# Side-chain swaps in a nanobody against a Kazal-like domain

The target was a Kazal-like domain-containing protein from Halioglobus sp.

Target sequence: MRTLCTLAASLLLVACATQPQATTECSEPRSLVCTREFRPTCGVLKTGGTREFASPCTACADEAVTGYIPGPCPQ

Starting nanobody, numbered sequentially along the chain: QVQLQESGGGLVQAGGSLRLSCAASGRISSDTSYAWFRQTPGKEREFVAAIRSKGSSTLYADSVKGRLTISRGNAKNTVSLQMNVLKPDDTAVYYCAAVVTEGGWIDYYWGQGTQVTVSS

Modelled complex:
């Protein structure tokens, strides 16, 4: 039974959508010094959604990112 | 393109103080952060301090904690580095950097540098 997918309001529909959840939260304070390591990383944005980054360090250097998932963002 | 201009360097005796300033101009995104780096001849450029664009969050290298303070200047898109209790080891060219992550990479835009010399 999928009670989360019943249409109640636009906001509930958005909450029912598959929202990637970070597996690692960015620690504070955020470093702004990153190596040129290339370890594709999916940053989870505090406004919702995701963005791809070159590494966990570069993802957490972005103030819009709250956490990340290893690897490219799912399409 | 971001352009950066440092000022405030000079010669000072050990134990003295200097205040460096950095003015940024050009196309500056709202998520730009600022940092200071320094370099002595024959060595790699070393991180000193950083300040985030949206908050007051700061970060310092261990070697400068308690002596150097990064802050925002009075003018828009300016940052300062207050340098107290200076040591001869602080002698270096100090670079201001704008730090941008908008394209999924971390990019640094550098000023020309200002010399700080601390005599013993």

All structures and binding outcomes here were predicted by computation, and none came from an experiment.

## CDR3 and the target's loops

Trial 1, I106Q, was predicted to diminish binding. The binder's Ile106, in CDR3, had rested against the target's Leu32, Cys34 and Thr58. The glutamine variant could not be placed reliably, perhaps because a polar amide replaced that nonpolar packing poorly in this background.

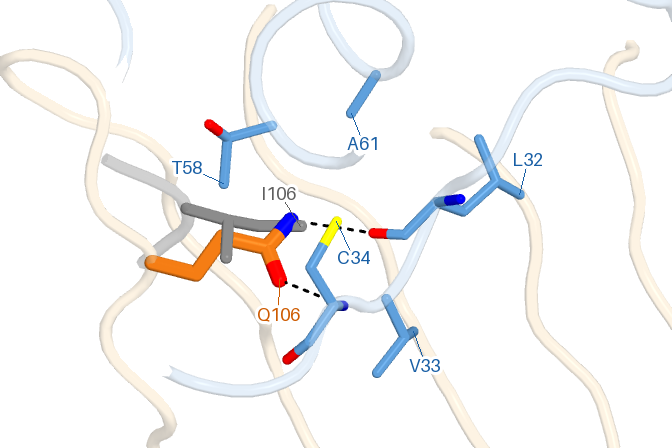
I106Q near the target's Leu32, Cys34 and Thr58, with the old side chain gray, the new one orange and target residues blue. Here and below, any dashes link polar atoms that lie close in one sampled model; some don't hold up in repeat predictions, and the text doesn't count them.

In trial 2, T58K+I106T+Y108M gave a poorer predicted binder. The binder's Thr58, in CDR2, had only grazed the target's Pro29, but the other swaps shortened Ile106 and removed Tyr108, which hydrogen-bonded to the backbone of the target's Leu32 and Cys34. No dependable pose emerged, and no single swap could be blamed.

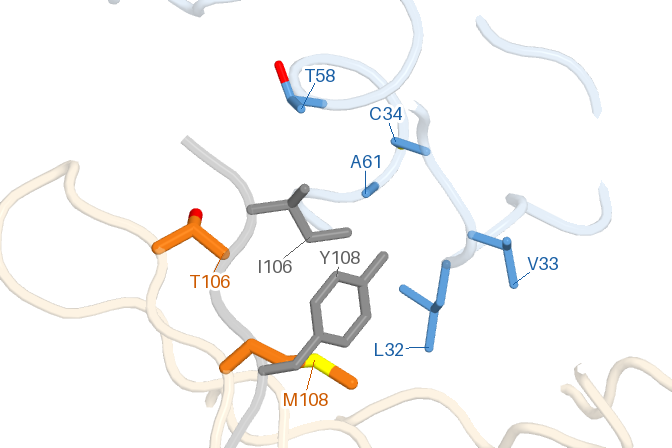
I106T+Y108M laid onto the earlier design's pose, near the target's Leu32, Val33 and Cys34.

For W105Y, trial 3, the predicted effect was negative. The binder's Trp105 had lain against the target's Phe38 and Ala54. Tyrosine's smaller ring may have covered that patch less well here, though the variant's placement was too uncertain to tell.

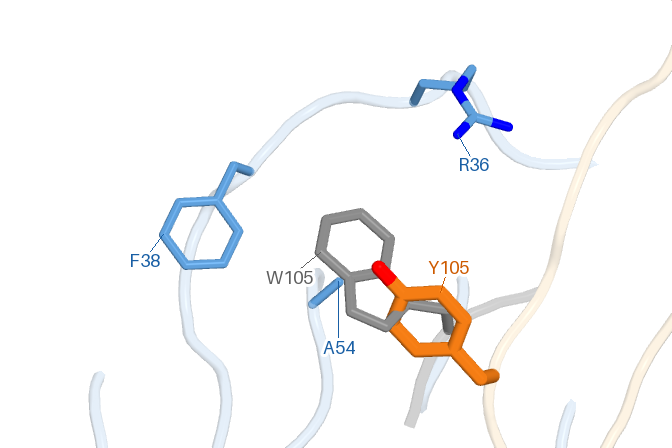
W105Y beside the target's Arg36, Phe38 and Ala54.

Trial 4, L59W+Y108F, was inferior by the score. It put a bulky ring where CDR2's Leu59 had met the target's Ser31, and took the hydrogen-bonding hydroxyl from the binder's Tyr108. Either could have mattered, and no clear pose was found. The starting design remained the running best.

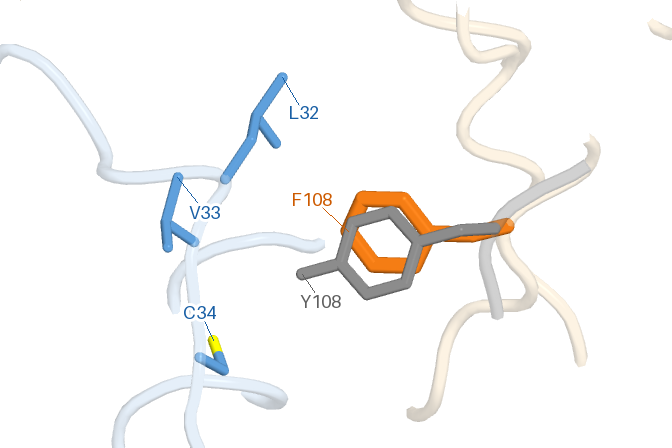
Y108F laid onto the earlier design's pose, near the target's Leu32, Val33 and Cys34.

## CDR1 at the rim

Trial 5, S33P, was predicted to boost binding and became the running best. Like the serine before it, the binder's Pro33 only brushed the target's Leu32. Elsewhere, the binder's Lys54 lost its backbone hydrogen bond to the target's Glu63, and Leu59 and Thr101 lost some packing. The contacts did not explain the gain, although proline may have usefully stiffened CDR1.

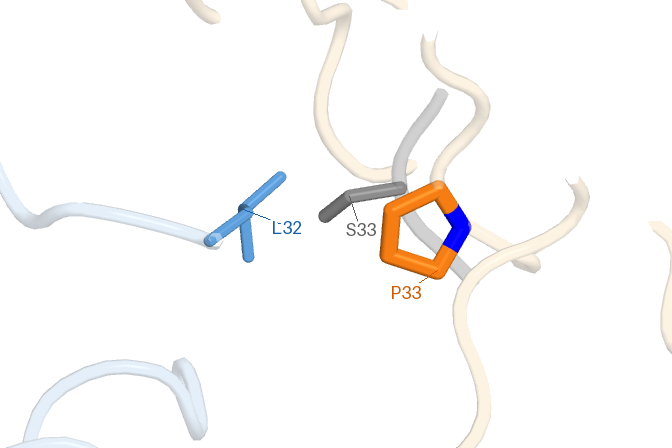
S33P next to the target's Leu32.

Adding T32Y in trial 6 made a better predicted binder, and the swap was kept. Neither residue at this CDR1 position held a lasting contact, so the effect was probably indirect. The binder's Pro33 now touched the target's Glu63 and its Thr101 engaged Ala61 and Asp62, while its Gly104 and Ile106 let go of the target's Thr58.

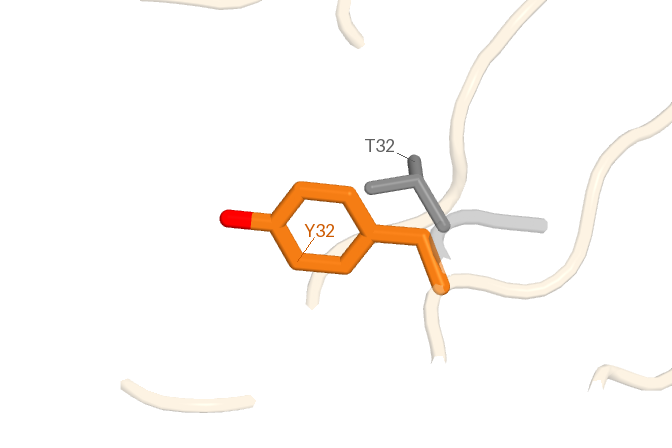
T32Y, with no target residue close enough to be drawn.

## CDR2 and CDR3 around the target's Leu32

Trial 7 repeated I106Q on the new running best, and the predicted effect was negative. The binder's Gln106 hydrogen-bonded to the backbone of the target's Leu32 and Cys34 and lay against Val33 and Cys34. However, isoleucine's packing on Leu32 and its backbone bond to the target's Arg36 were gone, as was the touch of framework Phe37 on Val33. The new bonds apparently did not repay those losses.

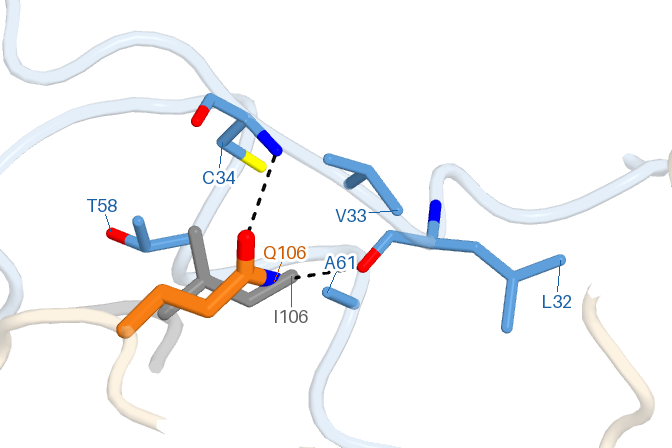
I106Q among the target's Leu32, Val33 and Cys34.

D31M+R52Q+L59I, trial 8, was a far poorer predicted binder, with no trustworthy pose. The binder's Asp31 had scarcely reached the target's Glu63, and Leu59 had leaned on the target's Pro29. The binder's Arg52, in CDR2, had formed a salt bridge with Glu63, which neutral glutamine could not do. That was a plausible cause, though it was not tested alone.

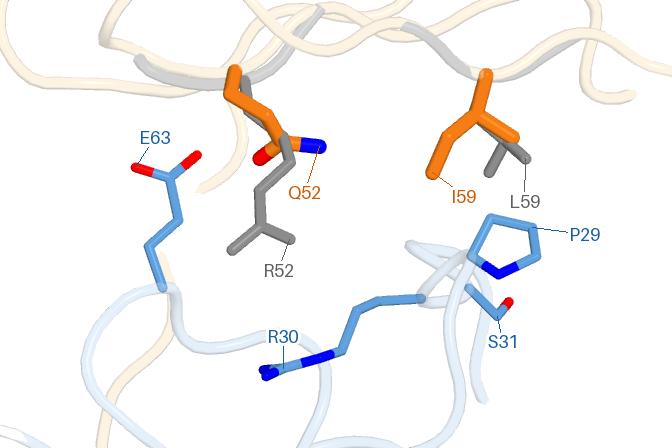
R52Q+L59I laid onto the earlier design's pose, near the target's Pro29, Arg30 and Glu63.

Trial 9, L59N+G104I+I106Q, was superior by the score, and all three swaps were carried forward. The binder's Asn59 left the target's Pro29 and hydrogen-bonded to the backbone of Arg30 and Leu32, a good use for a short amide. Ile104 kept glycine's backbone pairing with the target's Ala54 and added a nonpolar side chain against Glu52, Phe53 and Ala54. Gln106 again bonded to the backbone of Leu32 and Cys34, this time preserving the bond to Arg36.

The binder's Ala50 and Arg52 also settled against Leu32, while its Pro33 and Ser53 released Glu63. Since I106Q alone had twice lowered predicted binding, its partners either outweighed it or gave it a better setting.

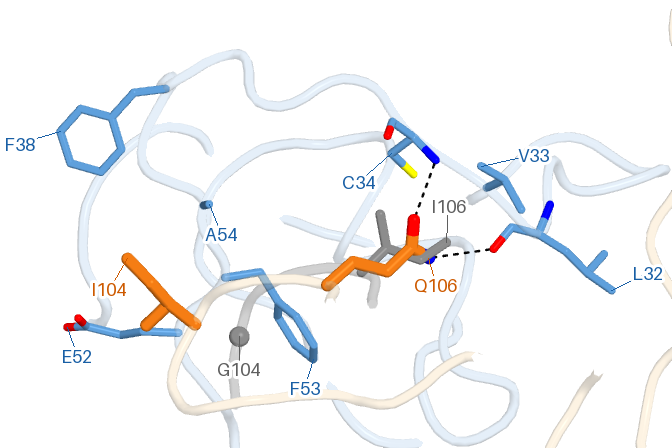
G104I+I106Q with the target's Leu32, Cys34, Phe38, Glu52, Phe53 and Ala54.

In trial 10, K54S+S57T+W105Y was predicted to boost binding and became the running best. The binder's position 54 made no steady contact before or after. Thr57, a methyl group larger than serine, turned a glancing touch on the target's Leu32 into packing. Tyr105 kept tryptophan's contacts with the target's Arg36 and Ala54 but gave up Phe38, which the binder's Ile104 now covered. That handover might explain why tyrosine was tolerated here, unlike in trial 3.

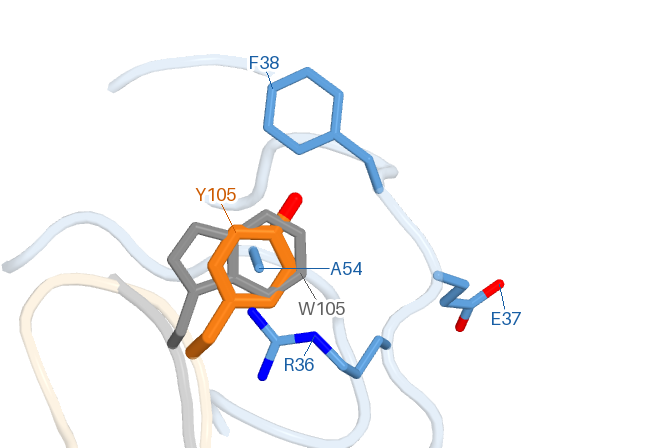
W105Y near the target's Arg36, Phe38 and Ala54.

## The target's strand, backbone edge and Glu63

The predicted effect of G103T+Q106D in trial 11 was strongly negative, and the complex had no settled arrangement. The binder's Gly103 had made a backbone hydrogen bond to the target's Arg51, possibly in a conformation that branched threonine disfavors. Aspartate at 106 was shorter than glutamine and charged, and its side chain could not donate hydrogen bonds to the target's backbone.

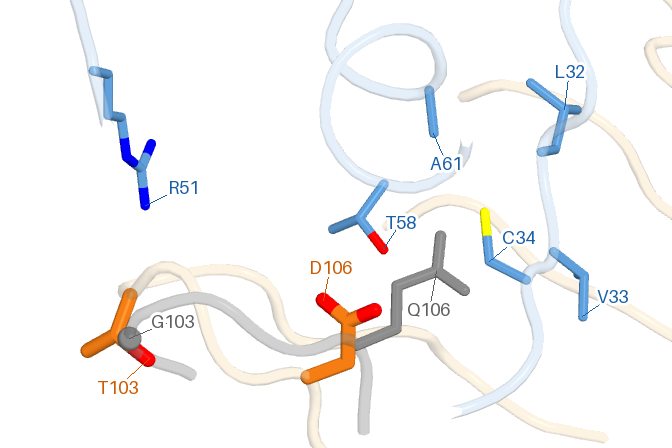
G103T+Q106D laid onto the earlier design's pose, near the target's Leu32, Cys34 and Arg51.

Trial 12, R52M+Q106M, was predicted to diminish binding greatly. The binder's Arg52 had packed against the target's Leu32, hydrogen-bonded to the Ala61 backbone and paired with Glu63, whereas Met52 held no lasting contact. The nanobody took a different pose, with Met106 on the target's Phe38 and Glu52 to Ala54. Losing both polar anchors probably allowed the shift.

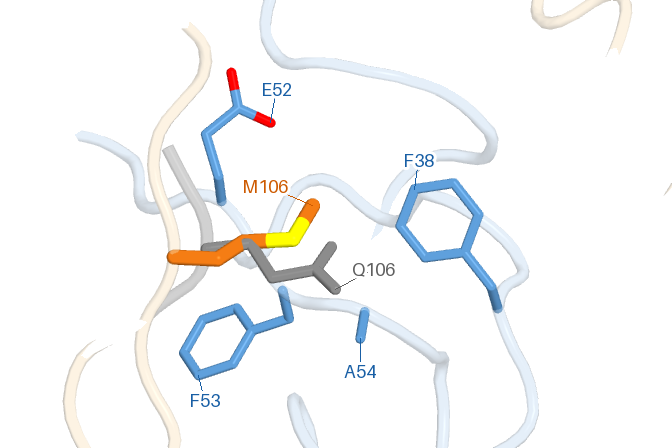
Q106M with the old binder laid onto the new pose, beside the target's Phe38, Glu52, Phe53 and Ala54.

N59R+Y105N+Y108F, trial 13, was far inferior by the score and could not be positioned with confidence. Arginine replaced the backbone-binding Asn59 with a long, positive side chain near the target's Arg30. Asn105 lacked the ring that had rested on the target's Arg36 and Ala54. The binder's Tyr108 by then only skimmed the target's Val33 and Cys34, making the first two swaps likelier causes.

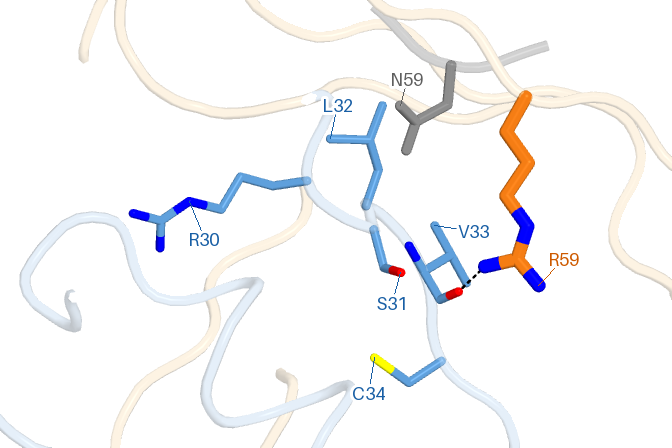
N59R near the target's Arg30, Ser31 and Leu32.

Trial 14, G103E+Y108K, yielded a much poorer predicted binder, also without a reliable pose. It replaced the binder's Gly103, at the target's strand, with a charged residue and put another charge near the target's nonpolar Val33 and Cys34. Either a need for glycine or an unseen structural role for Tyr108 would have fitted.

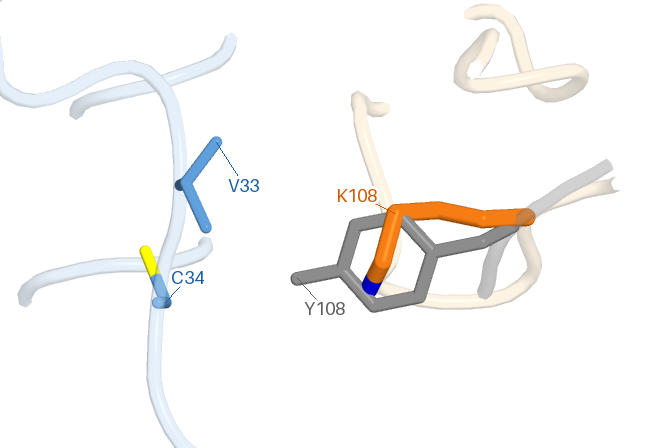
Y108K laid onto the earlier design's pose, beside the target's Val33 and Cys34.

With R52K+I104F+Y105S in trial 15, predicted binding fell sharply. The binder's Lys52 kept the salt bridge to the target's Glu63 but lost arginine's bond to the Ala61 backbone. Phe104 reproduced isoleucine's contacts, while little Ser105 lost the target's Arg36 and hardly reached Ala54. The binder's Asn59 and Gln106 also lost their bonds to Arg30 and Arg36, respectively. Keeping the salt bridge was thus not enough.

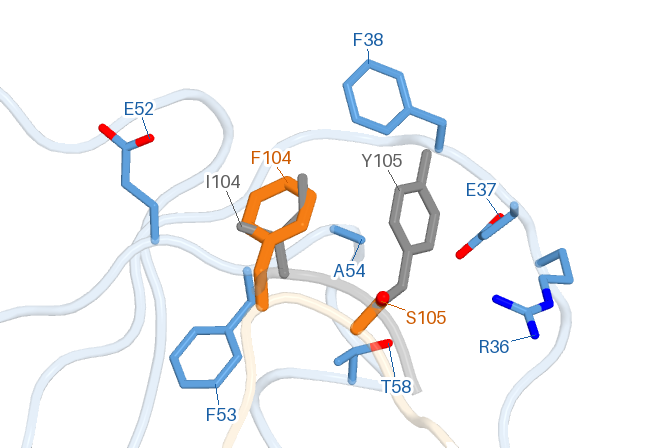
I104F+Y105S with the target's Arg36, Phe38, Phe53 and Ala54.

Trial 16, T57I+G103L+Y108W, was far inferior by the score. It enlarged the binder's Thr57 on the target's Leu32, Gly103 at Arg51, and Tyr108 near Val33. Crowding was possible, but there was no credible pose to inspect. The trial 10 design remained the running best.

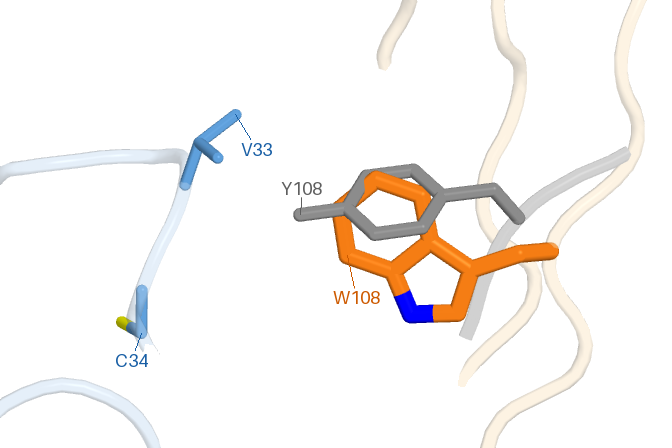
Y108W laid onto the earlier design's pose, near the target's Val33 and Cys34.

## The outer edges of CDR1 and CDR2

For D31S+S53W in trial 17, the predicted effect was positive, and both swaps were kept. Neither binder position touched the target steadily before or after, but the binder's Pro33 now packed against the target's Leu32. The swaps may have adjusted loop shape, though the contacts left the cause unclear.

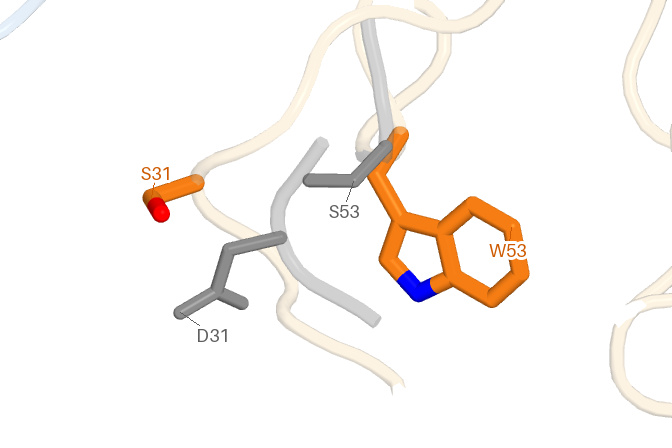
D31S+S53W, with no target residue close enough to be drawn.

## The interface as a whole

The trial 17 design was the overall best, a far better predicted binder than the start, with a confidently modelled interface. It carried D31S+T32Y+S33P+S53W+K54S+S57T+L59N+G104I+W105Y+I106Q.

Final sequence: QVQLQESGGGLVQAGGSLRLSCAASGRISSSYPYAWFRQTPGKEREFVAAIRWSGSTTNYADSVKGRLTISRGNAKNTVSLQMNVLKPDDTAVYYCAAVVTEGIYQDYYWGQGTQVTVSS

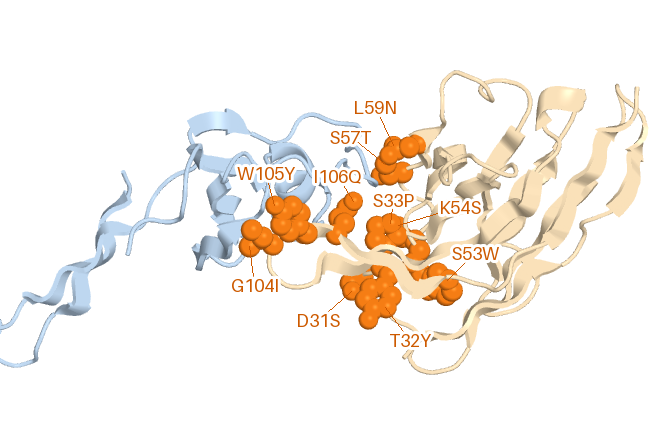
The whole final complex, with the target pale blue, the binder pale orange and side chains that differ from the start as orange spheres.

The predictions favored surrounding the target's Leu32 with compact binder residues, namely Pro33, Ala50 and Thr57, while framework Phe47 covered Val33. The exposed backbone of that target loop suited neutral amides at binder positions 59 and 106, although Gln106 succeeded only in company. Arginine at binder position 52 served both the target's Glu63 and the Ala61 backbone, despite lying near the like-charged Arg30.

Along the target's strand and neighboring loops, the favored binder had glycine at 103, a nonpolar side chain at 104 against Phe38 and Phe53, and an aromatic ring at 105 against Arg36 and Ala54. In CDR1, Pro33 and Tyr32 each improved predicted binding on their own.

The predictions argued against replacing the binder's Arg52, Gly103 or Tyr108, putting a small polar residue at 105, or placing a charge at 59 or 106. Each warning came from combined swaps, so it applied more firmly to those combinations than to any one residue.